Engineer: An isoleucine in a target loop, with binder side chains clustered around it, marks this site on Immunity protein 26 from Vibrio.

The target sequence is MSRNWKPGNIVEIPLKNGIYAYGVIIESPLIAFSTLYFSEPQTEFDTLFNELSFKIWVMKHAISKRHWKVVGHIDVDIEKPVFYKFDLIPKRYSHYFDDQEVESSLDECIGLECAAVWDPEHVEERLFAVNLGKESIWEKSLRAENRA

The starting minibinder is MSELFKEFMEFLKKNYSDKQVEAIAKYVPNYIAKQAEADNLTPEQKEELLALILEDFKNGGILFFDKEFAELDLD

Computed backbone of the complex, before any changes:
């Protein structure tokens, strides 16, 4: 596994309107994203992840010369999320945590992040939308209530 | 081998490198087999799952609901 995906590594994510978002690796491939956006690259990270926007699995090739770069490291203890999982054929919901699945109802999944692996371009679209107070089409399509 | 799987392979070869095609072609059948075992899927249901996966690839979509998908280098 690459040194890029070491827990606590901080990735910088340039967005198309010239702003910067930041993520921190919890454990490969899980990244937590800061609520904060900046008009220029940052070099101080001590409080960057005090408030988190969302946590998702990301394609590991997202951290590369072509996409996101590691710009720092911080020792943080960020809780892993409980995800929901939706099995497409049986149309069954479950809670997913730490490689364990427990069958659940739709109601118990509302508000949870989907157990899905995100492409870096789709993450960038989500970050951009969230910065504008909007919801990306990818985020919307993955709401538990929109799966069935 | 189904006609749908042949269509899937043709799509992959058109859109990905040979190495990526090899990786995806190994991953997807294994994923379907795991889901089929977990959910006792019939052969028809396995084909339905493959069809949904193919549509997801065609739409530039997201997002396998399996953490191990993150390991594929599709860049």
């Amino acid at each position: 596994m690459s040194r890029n995906w070491k827990p606590g590594n901080i990735v910088e994510i340039p967005l198309k309107n010239g702003i910067y978002a930041y993520g921190v690796i919890i454990e490969s491939p899980l990244i937590a994203f800061s609520t904060l956006y900046f008009s220029e690259p940052q070099t101080e990270f001590d409080t960057l992840f005090n408030e988190l926007s969302f946590k998702i699995w990301v394609m590991k090739h997202a951290i590369s010369k072509r996409h996101w770069k590691v710009v720092g490291h911080i020792d943080v203890d960020i809780e892993k999320p409980v995800f929901y999982k939706f099995d497409l054929i049986p149309k069954r919901y479950s809670h997913y945590f730490d490689d364990q699945e427990v069958e659940s109802s739709l109601d118990e999944c509302i508000g949870l992040e989907c157990a899905a692996v995100w492409d870096p371009e789709h993450v960038e679209e989500r970050l951009f939308a969230v910065n504008l107070g909007k919801e990306s089409i990818w985020e919307k399509s993955l709401r538990a209530e929109n799966r069935a | 081998m189904s006609e749908l799987f042949k269509e899937f392979m043709e799509f992959l070869k058109k859109n990905y490198s040979d190495k990526q095609v090899e990786a995806i072609a190994k991953y997807v059948p294994n994923y379907i087999a795991k889901q089929a075992e977990a959910d006792n899927l019939t052969p028809e249901q396995k084909e339905e799952l493959l069809a949904l996966i193919l549509e997801d690839f065609k739409n530039g979509g997201i997002l396998f609901f399996d953490k191990e998908f993150a390991e594929l280098d599709l860049d």

Analyst: That is the target's Ile89. Every structure and outcome here comes from a computer prediction of the interface, with nothing measured experimentally.

Engineer: The first trial is Q35D+L41Y+L63K. The binder's Gln35 grazes the target's Asp87, Leu41 rests on Ile89, and Leu63 meets Trp118 and Leu142. What happens?

Analyst: Predicted affinity rises, and this becomes the parent sequence. Tyr41 covers Ile89 and Pro90. Lys63 lies along Trp118, Trp138 and Leu142, hydrogen-bonds to His122 and pairs backbones with Val117. This broader coverage may outweigh placing Asp35 near the like-charged Asp87, though no replacement is tested alone.

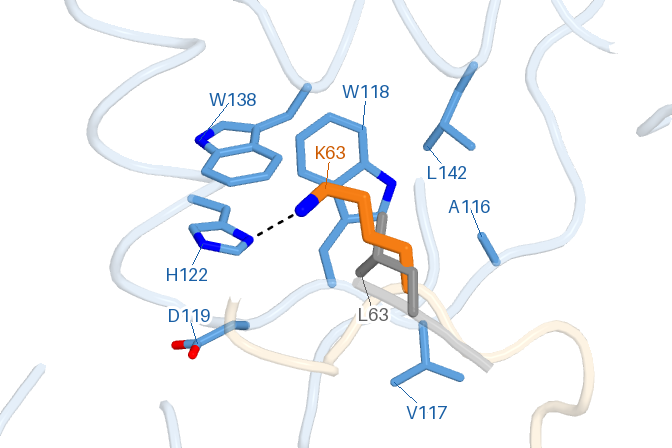
L63K beside target Trp118, His122 and Trp138, with the old side chain gray, the new orange and target residues blue. Throughout, dashed lines are the polar contacts of just the one model drawn; the text goes by what most predictions agree on, which may be fewer bonds.

Engineer: What about K63T+D73H+L74S? Lys63 has those contacts, Asp73 skims target His61, and Leu74 touches Met59.

Analyst: The predicted loss is large. His73 meets His61, but Thr63 retains only Leu142 and Ser74 has no stable contact. Shorter side chains probably leave hydrophobic surface uncovered.

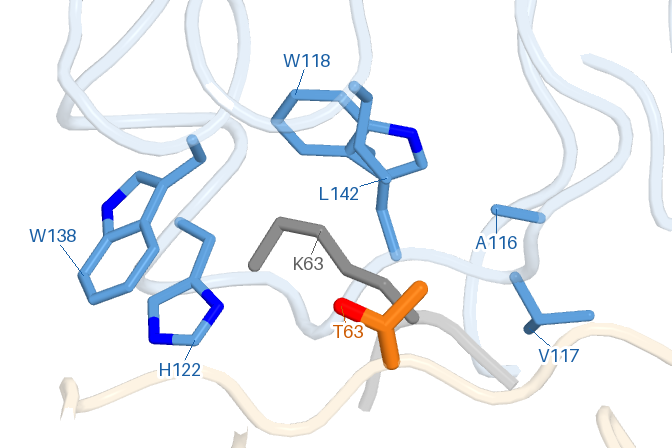
K63T near target Trp118, Trp138 and Leu142.

Engineer: And E71K+L74K, where Glu71 salt-bridges target Lys60 and Leu74 contacts Met59?

Analyst: That is predicted to be very damaging. Neither lysine can be placed reliably, so repulsion from Lys60 is only a plausible explanation.

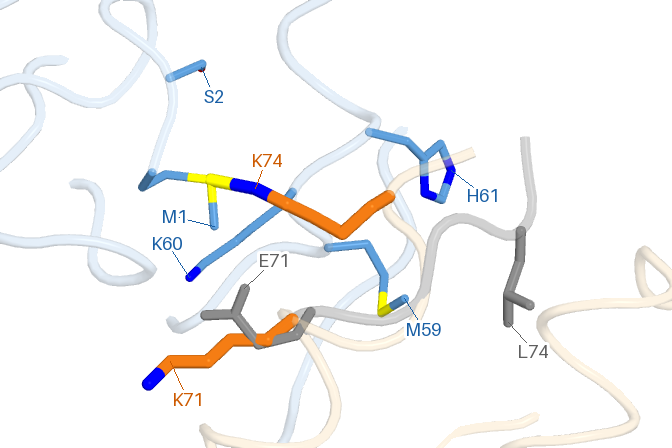
E71K+L74K with target Met59, Lys60 and His61.

Engineer: In F64L+A70Y, Phe64 starts with a backbone hydrogen bond to target Val117. Ala70 has one to Lys60 and touches Pro29 and Val117.

Analyst: Predicted affinity falls. Tyr70 adds contacts, including Trp5 and a hydrogen bond to Ser28, but Leu64 lacks the Val117 bond and Glu71 stops packing against Lys60. The larger ring may disturb its neighbors.

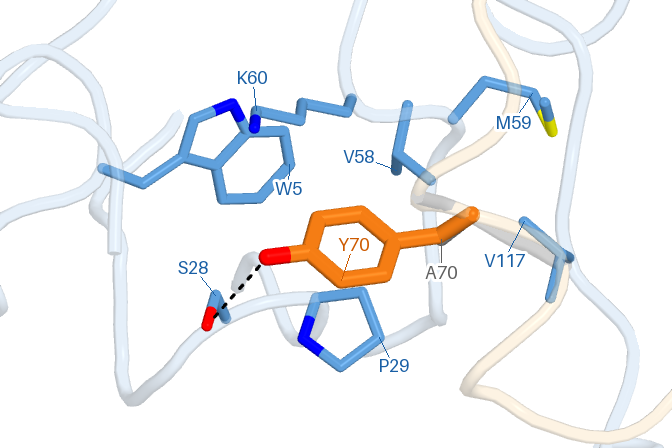
A70Y among target Trp5, Ser28 and Pro29.

Engineer: How does K63M+F65W fare? Lys63 spans the target's tryptophans, while Phe65 contacts Cys114, Ala116, Leu142 and Arg147.

Analyst: It is predicted to be tolerated, with little change, so the parent stays. Met63 keeps Trp118, Trp138 and Leu142, suggesting that a long, flexible chain can serve without a charge. Trp65 merely brushes Trp57 and Ala115.

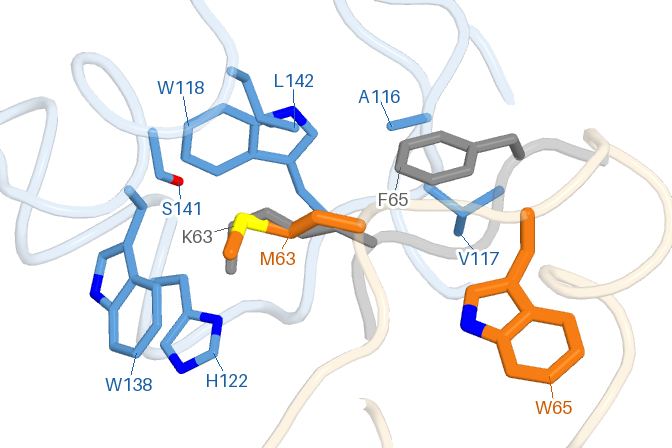
K63M+F65W near target Trp118, Trp138 and Leu142.

Engineer: Consider Q45V+D75Q. Gln45 touches target Ile89; Asp75 meets His61, salt-bridges Arg66 and hydrogen-bonds to His67.

Analyst: This is predicted to impair binding severely. Val45 still touches Ile89, but Gln75 keeps only His61, and binder Asp39 loses its salt bridge to Arg92. A new pairing of binder Asp56 with Arg147 apparently cannot compensate.

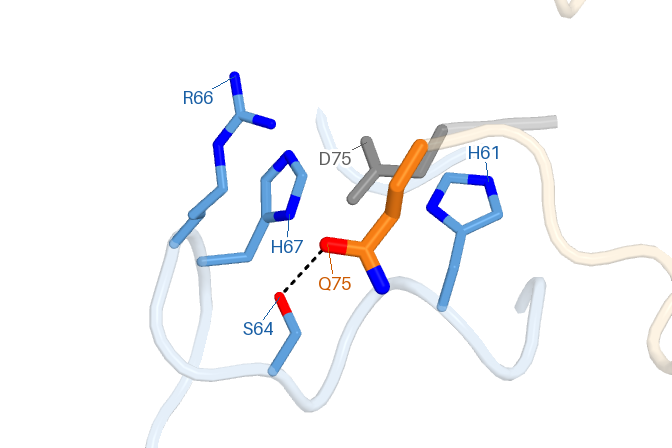
D75Q beside target His61, Arg66 and His67.

Engineer: What of F65M+A70R? Phe65 sits against target Ala116 and Leu142, and Ala70 against Pro29, Val117 and the Lys60 backbone.

Analyst: Predicted affinity drops sharply. Arg70 bonds with Tyr96 and Asp99 but leaves Lys60, and Met65 finds no lasting partner. Binder Lys67 loses Pro29 and Trp57, perhaps displaced by the arginine.

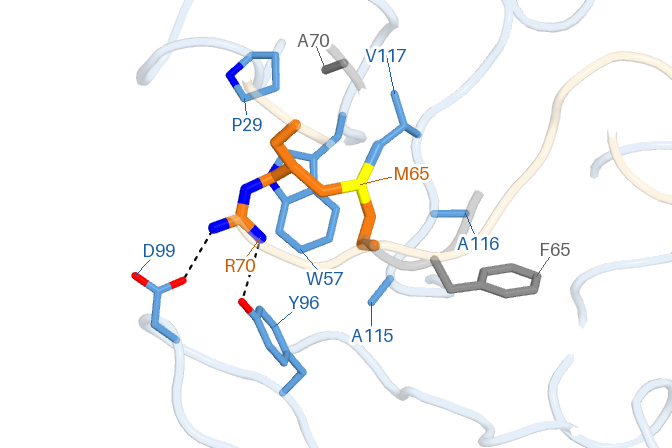
F65M+A70R near target Trp57, Tyr96 and Asp99.

Engineer: F65L+K67M replaces that phenylalanine and Lys67, which rests on target Pro29 and Trp57 and salt-bridges Asp99.

Analyst: There is a predicted loss. Met67 preserves the packing but cannot form the salt bridge, and Leu65 hardly reaches Ala115 and Ala116. Either could contribute.

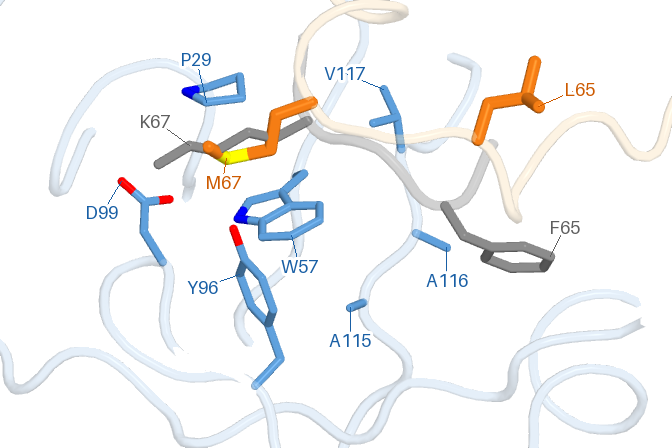
F65L+K67M with target Trp57, Asp99 and Ala116.

Engineer: And Y41V+E48Y+E71M? Tyr41 covers target Ile89 and Pro90, Glu48 touches Ile89, and Glu71 pairs with Lys60.

Analyst: The combination is predicted to be highly damaging. Val41 loses steady contact, Tyr48 only skims the loop, and Met71 touches Lys60 without a charge. Lost packing and salt bridges, including Asp39's, likely outweigh Asp35's new hydrogen bonds to the target backbone.

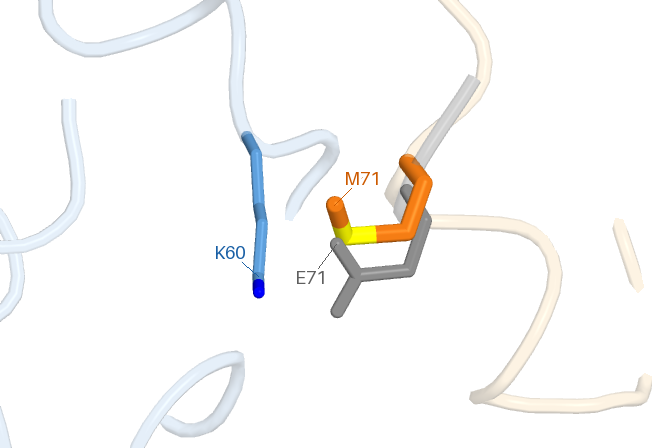
E71M beside target Lys60.

Engineer: Take F64T+F69Y. Phe64 pairs backbones with target Val117, and Phe69 lies on Met59 and Val117.

Analyst: It is predicted to improve binding and becomes the parent sequence. Tyr69 keeps both contacts, while Thr64 only grazes the target. Binder Ile62 now meets His122, Trp138 and Leu142, although Lys63 leaves Leu142 and Ala70 leaves Val117. The loop may settle better, but neither replacement can be singled out.

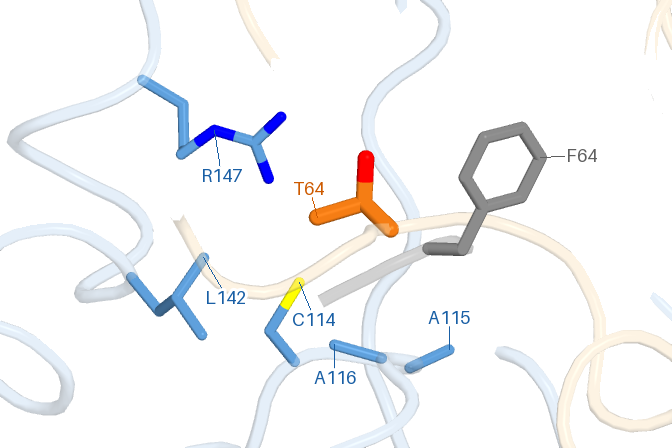
F64T near target Ala116, Leu142 and Arg147.

Engineer: From that parent, what does K63Y+A70E do? Lys63 bonds to the target's Val117 backbone; Ala70 bonds to Lys60's and touches Pro29.

Analyst: Predicted affinity falls steeply, and the binder shifts. Tyr63 has no steady contact, while Glu70 touches Pro29 and Val117. Both backbone bonds and the Glu71 salt bridge disappear, suggesting these side chains fit poorly.

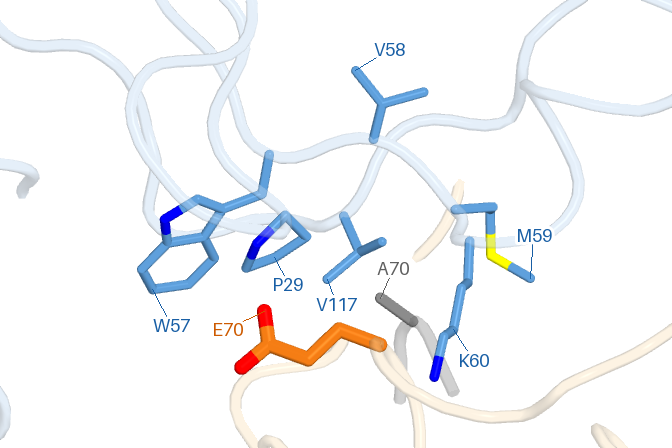
A70E among target Pro29, Lys60 and Val117.

Engineer: How about S17T+I62E+Y69K? Ser17 has no regular contact, Ile62 nestles against target Trp118, His122, Trp138 and Leu142, and Tyr69 covers Met59 and Val117.

Analyst: Those are predicted to impair binding. Thr17 stays uninvolved and Lys69 keeps both partners, but Glu62 just brushes Arg147. A carboxylate probably suits the largely hydrophobic patch poorly.

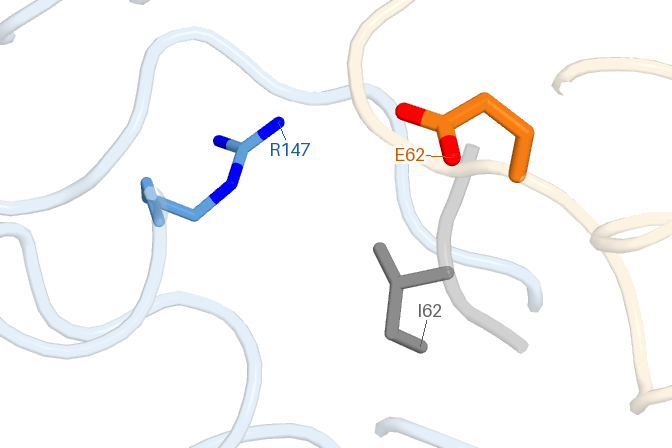
I62E near target Arg147, with the old binder overlaid on the new pose.

Engineer: I62P+K63Q changes the same isoleucine and Lys63, with its backbone bond to target Val117.

Analyst: Predicted affinity is essentially unchanged, and the parent stands. Pro62 still covers Trp118, Trp138 and Leu142, and Gln63 retains the bond. Nonpolar contact at 62 seems to matter more than exact shape.

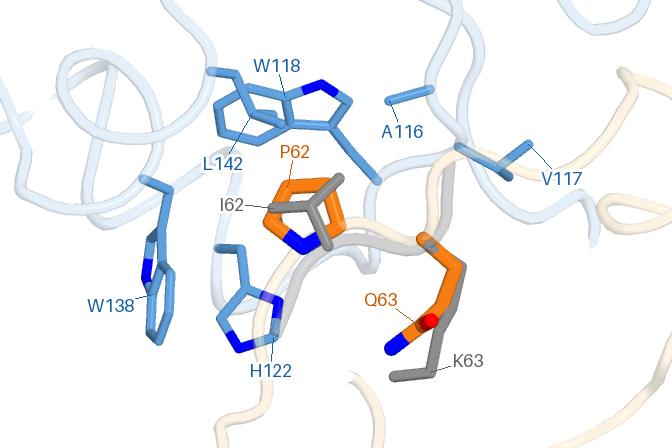
I62P+K63Q with target Val117, Trp118 and Trp138.

Engineer: What follows from Y41V+K63Y+T64D? Tyr41 covers target Ile89 and Pro90, Lys63 bonds to Val117, and Thr64 lightly touches Cys114 through Ala116, Leu142 and Arg147.

Analyst: A large predicted loss. Asp64 salt-bridges Arg147, but Val41 scarcely reaches Ile89 and Tyr63 lacks the backbone bond. The new charge pair seems insufficient to offset them.

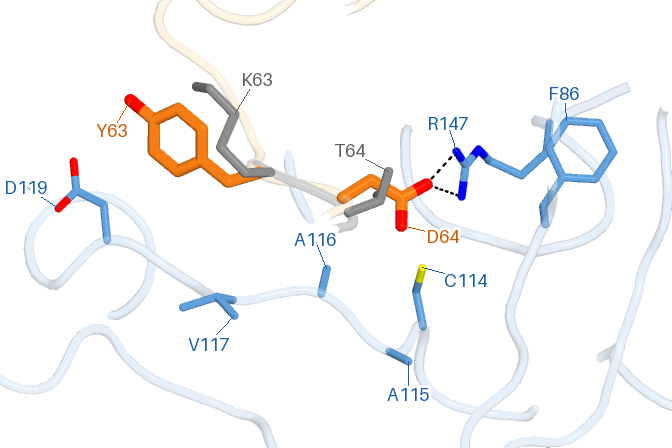
K63Y+T64D near target Val117 and Arg147.

Engineer: And L52F+D75P? Leu52 touches target Leu88, while Asp75 meets His61 and Arg66 and hydrogen-bonds to His67.

Analyst: The pair is predicted to be damaging. Phe52 reaches Leu88 and Ile89, but binder Leu49 loses Leu88, and Pro75 makes no stable contact. Losing the terminal aspartate's interactions may contribute.

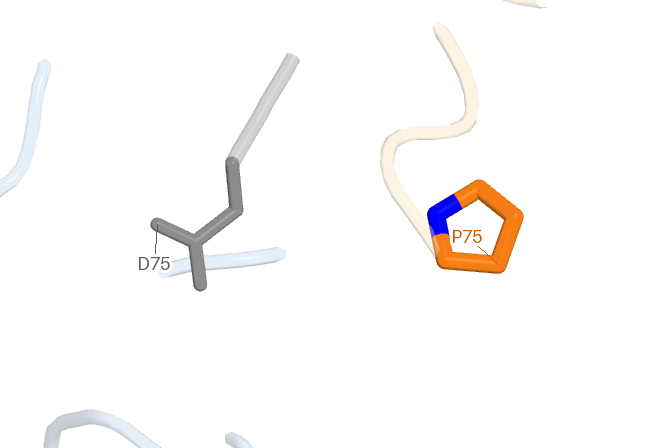
D75P, with the old binder overlaid on the new pose and no target residue near enough to draw.

Engineer: What about Y41F+K63D+K67A? Tyr41 touches target Ile89 and Pro90, Lys63 bonds to Val117, and Lys67 meets Pro29, Trp57 and Asp99.

Analyst: Predicted affinity declines greatly. Phe41 keeps only Ile89, Asp63 trades the backbone bond for an Arg147 salt bridge, and Ala67 retains packing without the Asp99 pairing. Binder Leu49 also loses Leu88 and Ile89. These losses probably accumulate.

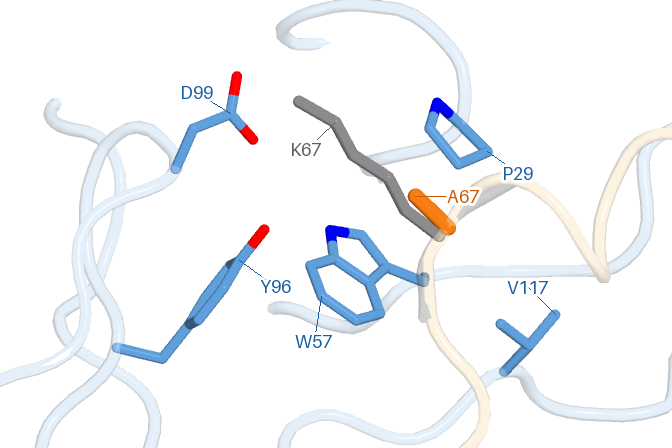
K67A beside target Pro29, Trp57 and Asp99.

Engineer: Which design is best overall?

Analyst: The one carrying Q35D+L41Y+L63K+F64T+F69Y, with a confidently modelled interface and a large predicted gain over the start.

Its sequence is MSELFKEFMEFLKKNYSDKQVEAIAKYVPNYIAKDAEADNYTPEQKEELLALILEDFKNGGIKTFDKEYAELDLD

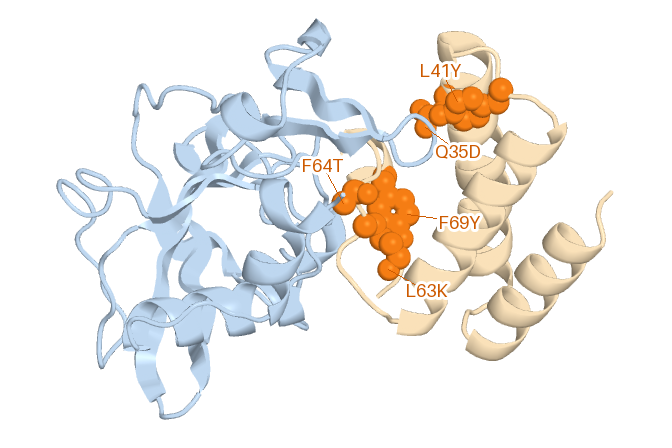
The final complex, with the target pale blue, the binder pale orange and the changed side chains as orange spheres.

Engineer: What does this target want from a binder?

Analyst: The predictions favor covering its hydrophobic patches: binder Tyr41, Leu49 and Leu52 around target Leu88 to Pro90, a nonpolar residue at 62 against Trp118 and Trp138, and Tyr69 over Met59 and Val117. They favor a long, flexible residue at 63 and a small alanine at 70, whose backbones bond to Val117 and Lys60. Lysine at 67 suits target Asp99, glutamate at 71 suits Lys60, and aspartate at 75 suits Arg66 and His67.

Since replacements come in groups, individual preferences remain inferences. Still, the predictions argue against valine at 41, acids at 62 to 64, threonine or tyrosine at 63, larger residues at 70, and giving up the charges at 67, 71 and 75.